# Mutating a minibinder against a DUF1330 domain-containing protein

The target is a DUF1330 domain-containing protein.

Target sequence: MLYITQLIYLKPGQEAIFDEFEAVAIPGIARYNGRMLFRLRPGSAADFIENQIEQPYEIHLVEFASDLDFQNFMQDEERKRFLHLKEQSIQSVVLIKGTKL

Starting binder sequence: SFYTIIKAFVKDEKLAKKLMSGFDKAAERIEKKYEGQGEEGERKARAEIQNVKIAIMNFIFENPLNEKEVDKFVKKLAQ

Predicted starting complex, target first:
Amino acid sequence: MLYITQLIYLKPGQEAIFDEFEAVAIPGIARYNGRMLFRLRPGSAADFIENQIEQPYEIHLVEFASDLDFQNFMQDEERKRFLHLKEQSIQSVVLIKGTKL
Amino acid sequence: SFYTIIKAFVKDEKLAKKLMSGFDKAAERIEKKYEGQGEEGERKARAEIQNVKIAIMNFIFENPLNEKEVDKFVKKLAQ
């Protein structure tokens, strides 16, 4: 079981475009043996008890049955059709791969 | 726009318009639910509306696209 954590940072004012990209991309997770465990939008700096980083717009925890499933998800043709929305809206992502101990 | 995304996957214009009408009604209901709650309300409404978009895309990807199935799904959105 592979676990993916993403910290997502948006370009200013591009929330609507990001939401449209996610509407296409998120359904693809299940097509590749994945599951969205949680999706969180931090509301304010007060939600962080301790923070040394820029506040992300959204945080994901996703699981995939294997790394191959994750790689196939990243190559999904429907997701690829709308990568211009990702490029337009997302400034950067911190992506962490891991396994459950 | 979200209608542009729907049309990319739903070639039957009648069905695409039914799905978009269902979305518009759900979005209107959600906006009224959080009306007058400031930035926190706007944040919550945006997240719920995005979840309606995701539900519509899941339906499009996982189901036969015919009038019977679309009408059934749109009724569920109204719940």
């Amino acid at each position: 079981m592979l676990y993916i954590t993403q910290l997502i940072y948006l370009k200013p004012g591009q929330e609507a475009i990001f939401d449209e990209f996610e509407a296409v991309a998120i359904p693809g997770i299940a097509r590749y043996n994945g599951r969205m465990l949680f999706r969180l939008r931090p509301g304010s700096a007060a939600d962080f008890i301790e923070n040394q980083i820029e506040q992300p717009y959204e945080i994901h925890l996703v699981e995939f049955a294997s790394d191959l499933d994750f790689q196939n998800f990243m190559q999904d043709e429907e997701r690829k059709r709308f990568l211009h929305l990702k490029e337009q809206s997302i400034q950067s992502v911190v992506l962490i791969k891991g396994t459950k101990l | 726009s979200f209608y542009t995304i729907i049309k990319a996957f739903v070639k039957d214009e009648k069905l695409a318009k039914k799905l978009m009408s269902g979305f518009d009604k759900a979005a209107e209901r959600i906006e009224k639910k959080y009306e007058g709650q400031g930035e926190e309300g706007e944040r919550k409404a945006r997240a719920e509306i995005q979840n309606v978009k995701i539900a519509i895309m899941n339906f499009i990807f996982e189901n036969p696209l015919n009038e019977k199935e679309v009408d059934k799904f749109v009724k569920k959105l109204a719940q």

All structures and binding effects described here are inferred by computation, not observed in experiments.

## 1. F9M, R43N and F61Q

In the starting binder, F9 on helix 1 rests against target V24, E78, R81 and F82. On helix 3, R43 meets target G43, and F61 meets target P27 and E78.

The predicted effect on target engagement is a large reduction. The mutant cannot be placed reliably, so the starting design remains the incumbent, the best so far. Losing two aromatic rings may remove important packing, but no mutation can be blamed individually.

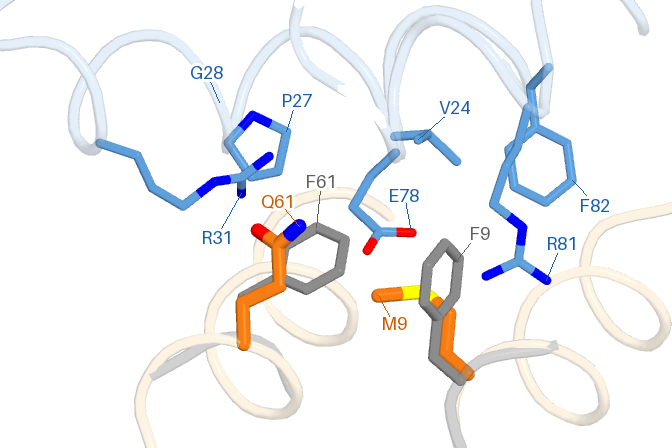
F9M and F61Q overlaid on the earlier pose near target V24, P27, E78 and F82, with old side chains gray, new ones orange and target residues blue. Only one of the repeated predictions is pictured each time, with dashes for its possible hydrogen bonds; only those that persist from model to model count as bonds in the text.

## 2. R29K and Q50S

Binder R29, on helix 2, has no lasting target contact. Q50, on helix 3, lies against target D19 and hydrogen-bonds to target E22 and R39.

Here is the call: predicted binding is sharply up, and both mutations are carried forward. S50 keeps only the bond to R39, while K29 stays off the interface. A small hydroxyl side chain may fit this charged patch more easily, although R29K could also contribute.

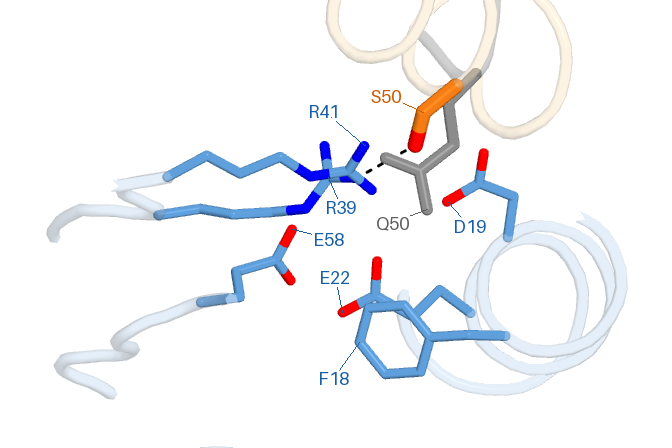
Q50S beside target D19, E22 and R39.

## 3. R46K, A47D and N51T

Along binder helix 3, R46 leans on target E15, A47 grazes target R41, and N51 hydrogen-bonds to target R39.

If the binder takes on these mutations, its engagement is expected to be severely impaired. D47 forms a salt bridge with target R41, and binder F9 gains contact with target V24. However, K46 leaves E15, T51 only brushes R39, and binder R43 loses its hydrogen bond to the R41 backbone. The losses seem to outweigh the new charge pair.

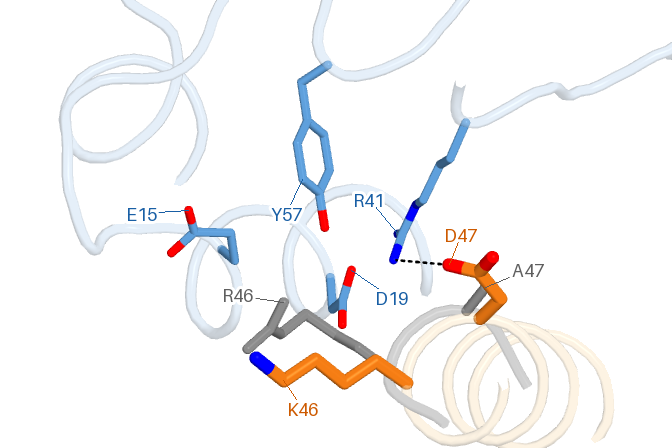
R46K and A47D near target E15, D19 and R41.

## 4. R46V

Binder R46, which lies against target E15, now changes alone.

Modelled engagement is greatly reduced relative to the incumbent. V46 makes only glancing contact with target D19 and R41. Short, branched and neutral, valine probably lacks the reach and charge that suit arginine to this acidic stretch of target helix.

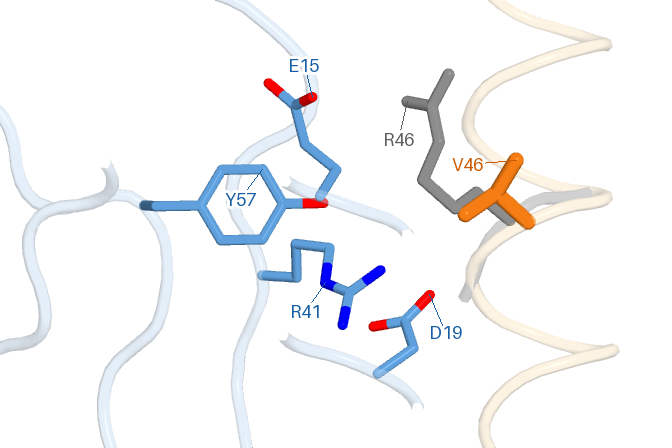
R46V with target E15, D19, R41 and Y57.

## 5. F9W, R43T and N58M

Binder F9 contacts target E78 and F82. R43 bonds to the backbone of target R41 and touches G43, while N58, on helix 3, sits against target P27.

The computed call is that binding is far down. W9 keeps its neighbours, adds target V24 and hydrogen-bonds to E78. M58 still meets P27, but T43 loses hold of the target. That loss may be responsible, or the bulkier residues may fit poorly despite their contacts.

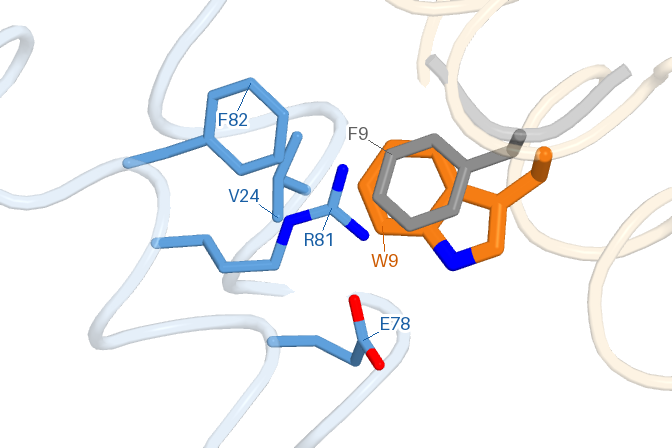
F9W among target V24, E78, R81 and F82.

## 6. S1L and R43K

S1, at the binder's N-terminus, just reaches target E20. Binder R43 holds the backbone of target R41 and rests on G43.

With these mutations, engagement is predicted to be impaired. Binder L1 and F2 settle against E20, and binder K53 forms a salt bridge with it, yet K43 only skims G43. Lysine keeps the charge, so the missing ingredient may be arginine's hydrogen-bonding geometry, though S1L clouds the comparison.

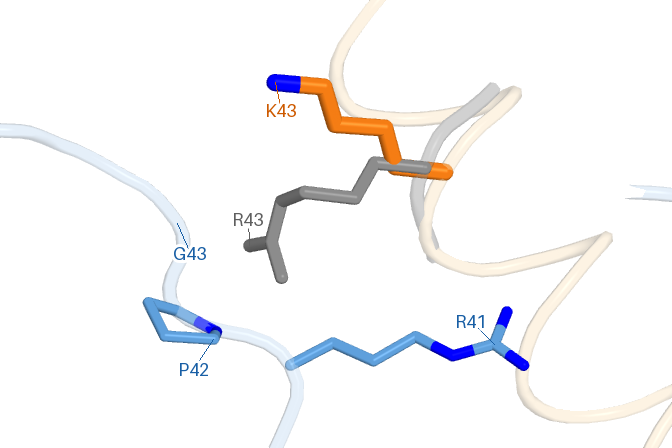
R43K beside target R41, P42 and G43.

## 7. F73L

Binder F73 lies on helix 4 and makes no persistent contact with the target.

The expected effect is reduced engagement. L73 also stays off the interface, and binder S50 gains contact with target D19, so the contacts do not explain the decline. The ring might help support the binder's own fold.

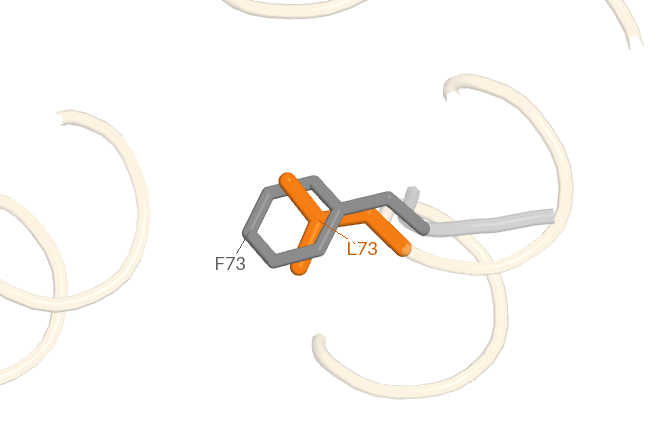
F73L, with no target residue near enough to draw.

## 8. F2Y, I5V and F61V

On helix 1, binder F2 makes a backbone hydrogen bond to target E20, and I5 touches target E20 and V24. Binder F61 covers target P27.

Here the call is that predicted binding falls steeply, with no dependable bound arrangement. The two valines shrink the hydrophobic surface on offer, a plausible cause that cannot be separated from tyrosine's added hydroxyl.

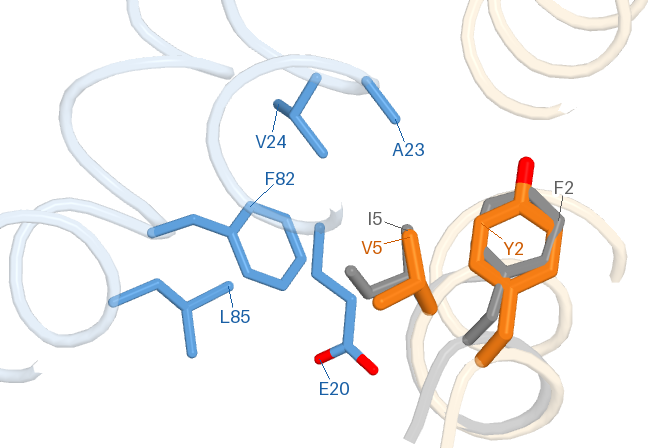
I5V and F2Y superimposed on the earlier pose near target E20, V24 and F82.

## 9. I5N and I54L

Binder I5 sits against target E20 and V24, while I54, on helix 3, meets target I26 and P27.

If the binder adopts both, modelled engagement is badly impaired, and its placement becomes uncertain. Asparagine would put a polar amide beside nonpolar V24, which is probably costly. Leucine's different branching may matter too.

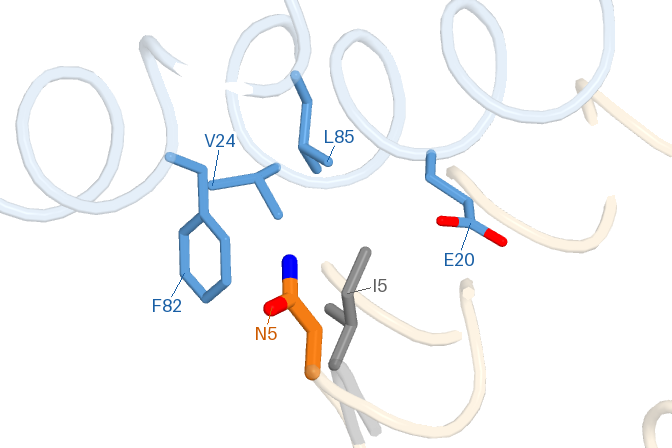
I5N laid over the earlier pose beside target E20, V24, F82 and L85.

## 10. I5L, R43S and F61A

Binder I5 contacts target E20 and V24, R43 engages the target loop at R41 and G43, and F61 lies on target P27.

The predicted effect is much weaker engagement, and no trustworthy pose emerges. Serine and alanine shorten side chains at opposite ends of helix 3, perhaps loosening both together. Whether I5L alone would be tolerated is unknown.

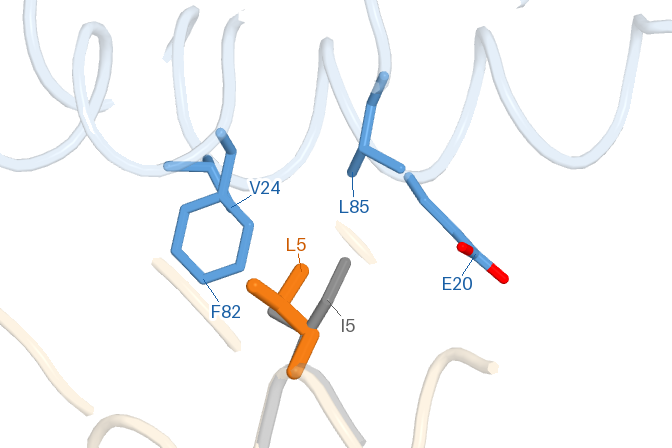
I5L on the earlier pose, with target E20, V24 and F82.

## 11. R46N

Asparagine replaces binder R46, the neighbour of target E15.

The call for R46N is that computed binding is far down. Like valine, asparagine misses E15 and only brushes target D19 and R41. Polarity alone apparently cannot substitute for arginine's long, charged side chain.

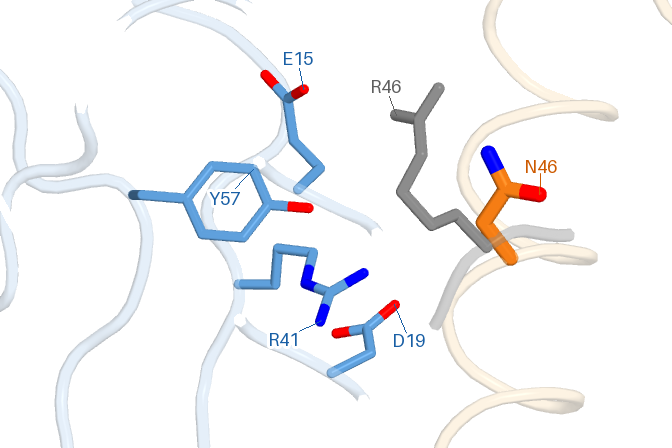
R46N near target E15, D19 and R41.

## 12. N58S

Binder N58 rests against target P27.

If the binder takes on N58S, its engagement is expected to be enhanced, and this mutant becomes the incumbent. S58 touches the same proline, so the contacts offer no clear explanation. Perhaps a smaller side chain sits more comfortably against the rigid ring.

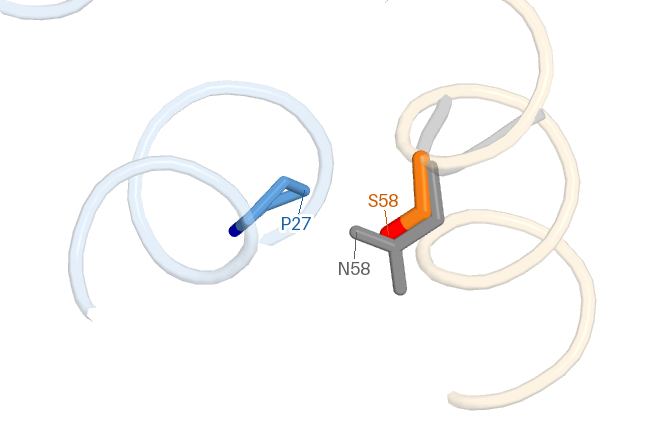
N58S next to target P27.

## 13. I5K, F9Y and S58Q

In the new incumbent, I5 touches target E20 and F82, F9 touches target E78 and F82, and S58 meets target P27.

Predicted engagement is greatly reduced, with no reliable docking. Adding a charge and a hydroxyl around F82 may spoil a hydrophobic patch, while glutamine puts bulk back beside P27. Any of these could contribute.

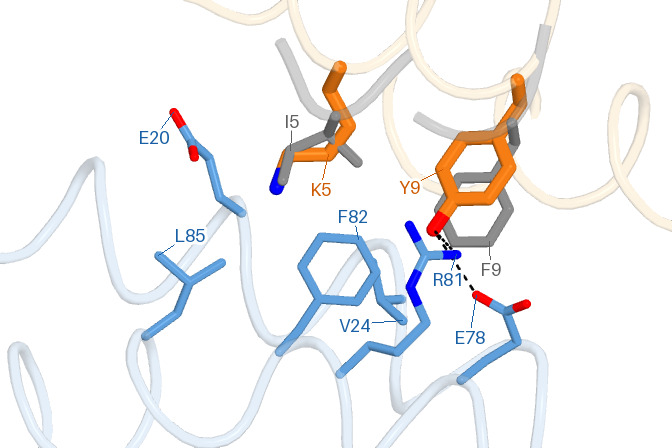
F9Y and I5K among target E20, V24, E78 and F82.

## 14. E28K and K53M

Binder E28, on helix 2, has no regular target partner. K53, on helix 3, lightly touches target A16, D19, E20 and A23.

Here is the call: modelled binding is flat, and neither mutation is kept. M53 lies more firmly against D19 and E20, while K28 remains uninvolved. Better packing may be offset by losing lysine's attraction to those acids, or by E28K.

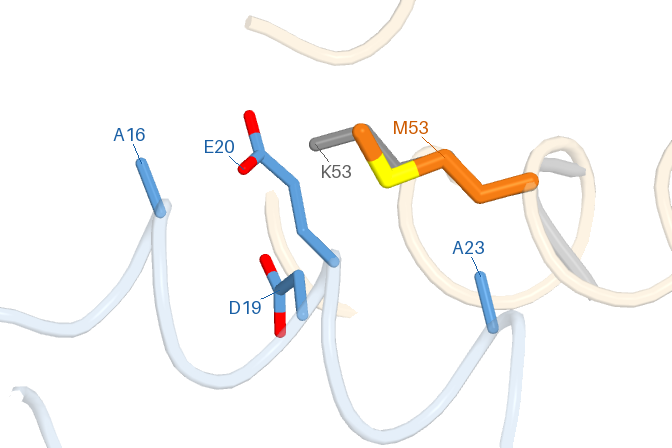
K53M facing target A16, D19, E20 and A23.

## 15. F73L

The helix 4 mutation returns, now alongside S58. Binder F73 still has no stable target contact.

With leucine here, engagement is again predicted to be impaired. L73 gains no target partner, and binder R43 loses its bond to the backbone of target R41. That loss does not appear in mutant 7, so an indirect effect on the fold is a more plausible common explanation.

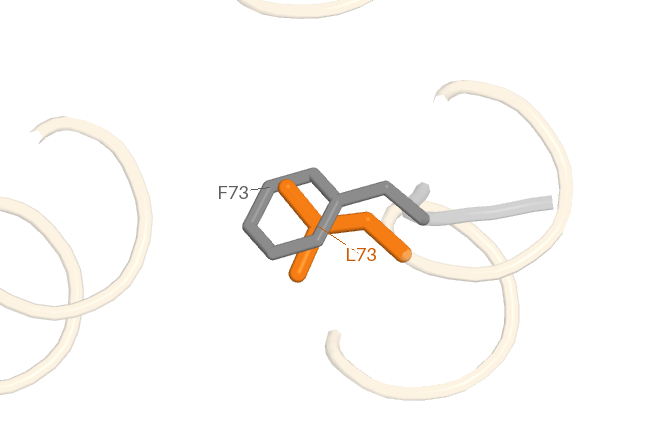
F73L, with no target residue close enough to show.

## 16. S58D

Aspartate replaces binder S58, which adjoins target P27.

The computed effect is reduced engagement relative to the incumbent. D58 still touches P27, but proline offers its charge no partner. Aspartate is also about as large as asparagine, consistent with a preference for something small here.

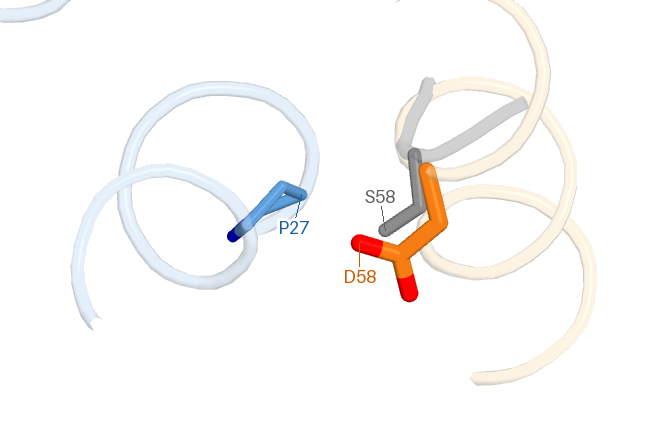
S58D beside target P27.

## 17. S50Q and K53R

Binder S50 hydrogen-bonds to target R39, and K53 grazes target A16, D19, E20 and A23.

The call is that predicted binding is about level, so the incumbent stays. Q50 lies against D19 and bonds to its backbone and to target E22, while R53 forms a salt bridge with D19. Binder I54 gains target A23, but R46 slips off target E15. Gains and losses may cancel, suggesting that neither serine at 50 nor the E15 contact is indispensable in every setting.

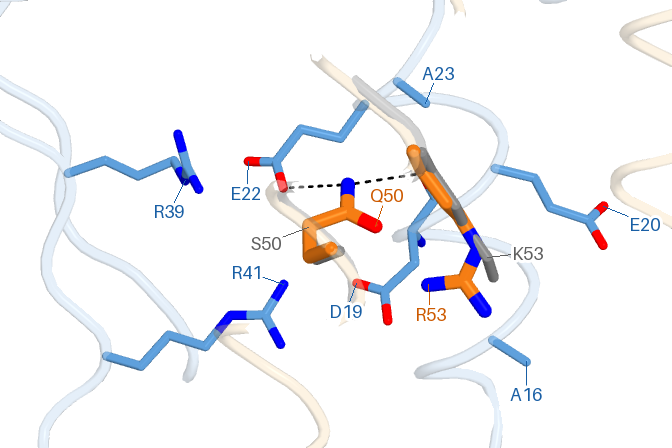
S50Q and K53R near target D19, E20, E22 and R39.

## 18. T4D, E31R and K53M

Binder T4, on helix 1, and E31, on helix 2, make no sustained target contacts. K53 skims target A16, D19, E20 and A23.

If the binder takes on all three, its engagement is expected to be enhanced, and they are carried forward. M53 spreads across D19, E20 and A23, while binder D4 and R31 stay off the interface. Methionine's flexible, nonpolar chain may suit this helix surface. Since K53M brings no gain in mutant 14, however, the accompanying charge changes may matter too.

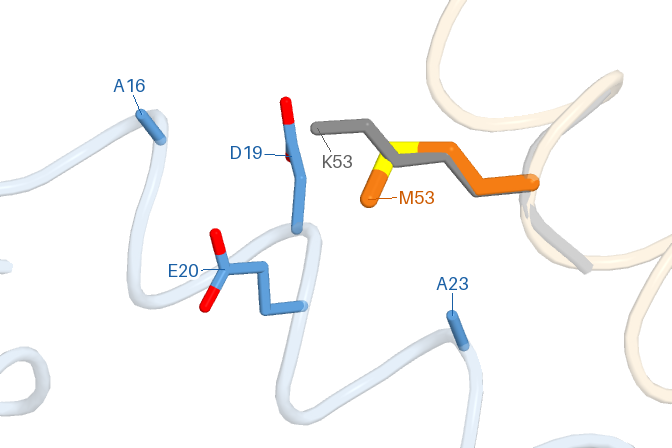
K53M alongside target A16, D19, E20 and A23.

## 19. A8Y

Binder A8, on helix 1, makes faint contact with target R81 and F82.

Predicted engagement is comparable to the incumbent's, and the mutation is not kept. Y8 presses against both residues and hydrogen-bonds to R81. The cost of immobilizing tyrosine and displacing water may absorb the benefit.

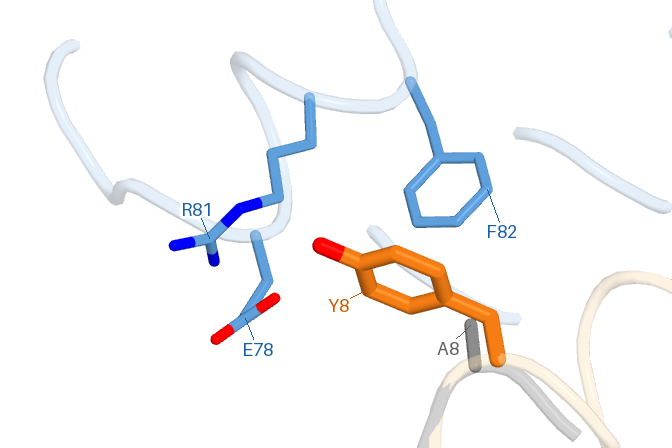
A8Y near target E78, R81 and F82.

## The final design and what this target wants

The best design overall is mutant 18, which carries T4D, R29K, E31R, Q50S, K53M and N58S. It is predicted to bind far better than the start, with a confidently modelled interface.

Final binder sequence: SFYDIIKAFVKDEKLAKKLMSGFDKAAEKIRKKYEGQGEEGERKARAEISNVMIAIMSFIFENPLNEKEVDKFVKKLAQ

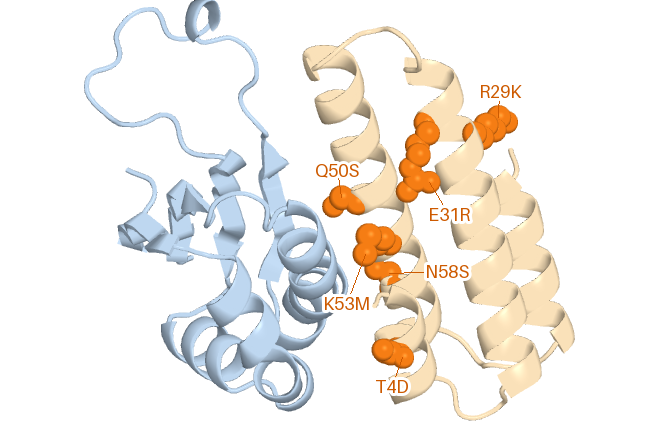
The final complex, with the target pale blue, the binder pale orange and side chains that differ from the start as orange spheres.

On binder helix 1, the predictions favor hydrophobic I5 and F9 against the target patch around V24 and F82, beside F2's backbone bond to target E20. Helix 3 supplies another nonpolar surface: M53 on target D19, E20 and A23, M57 on A23, I54 on I26 and P27, and F61 on P27. Every mutant altering I5, F9, I54 or F61 fares far worse, although none changes one of them alone.

Earlier in helix 3, the predictions favor polar side chains: arginine at 43 for the target loop, arginine at 46 near target E15, and S50 and N51 hydrogen-bonding to target R39. Glutamine at 50 is tolerated alongside R53. Single mutations give the clearest support for keeping R46, placing a small, neutral serine at 58, and retaining F73 away from the interface.

The changes to avoid, by these predictions, are shortening the two interface arginines, shrinking the hydrophobic anchors or making them polar, and giving up established interactions merely to add new contacts.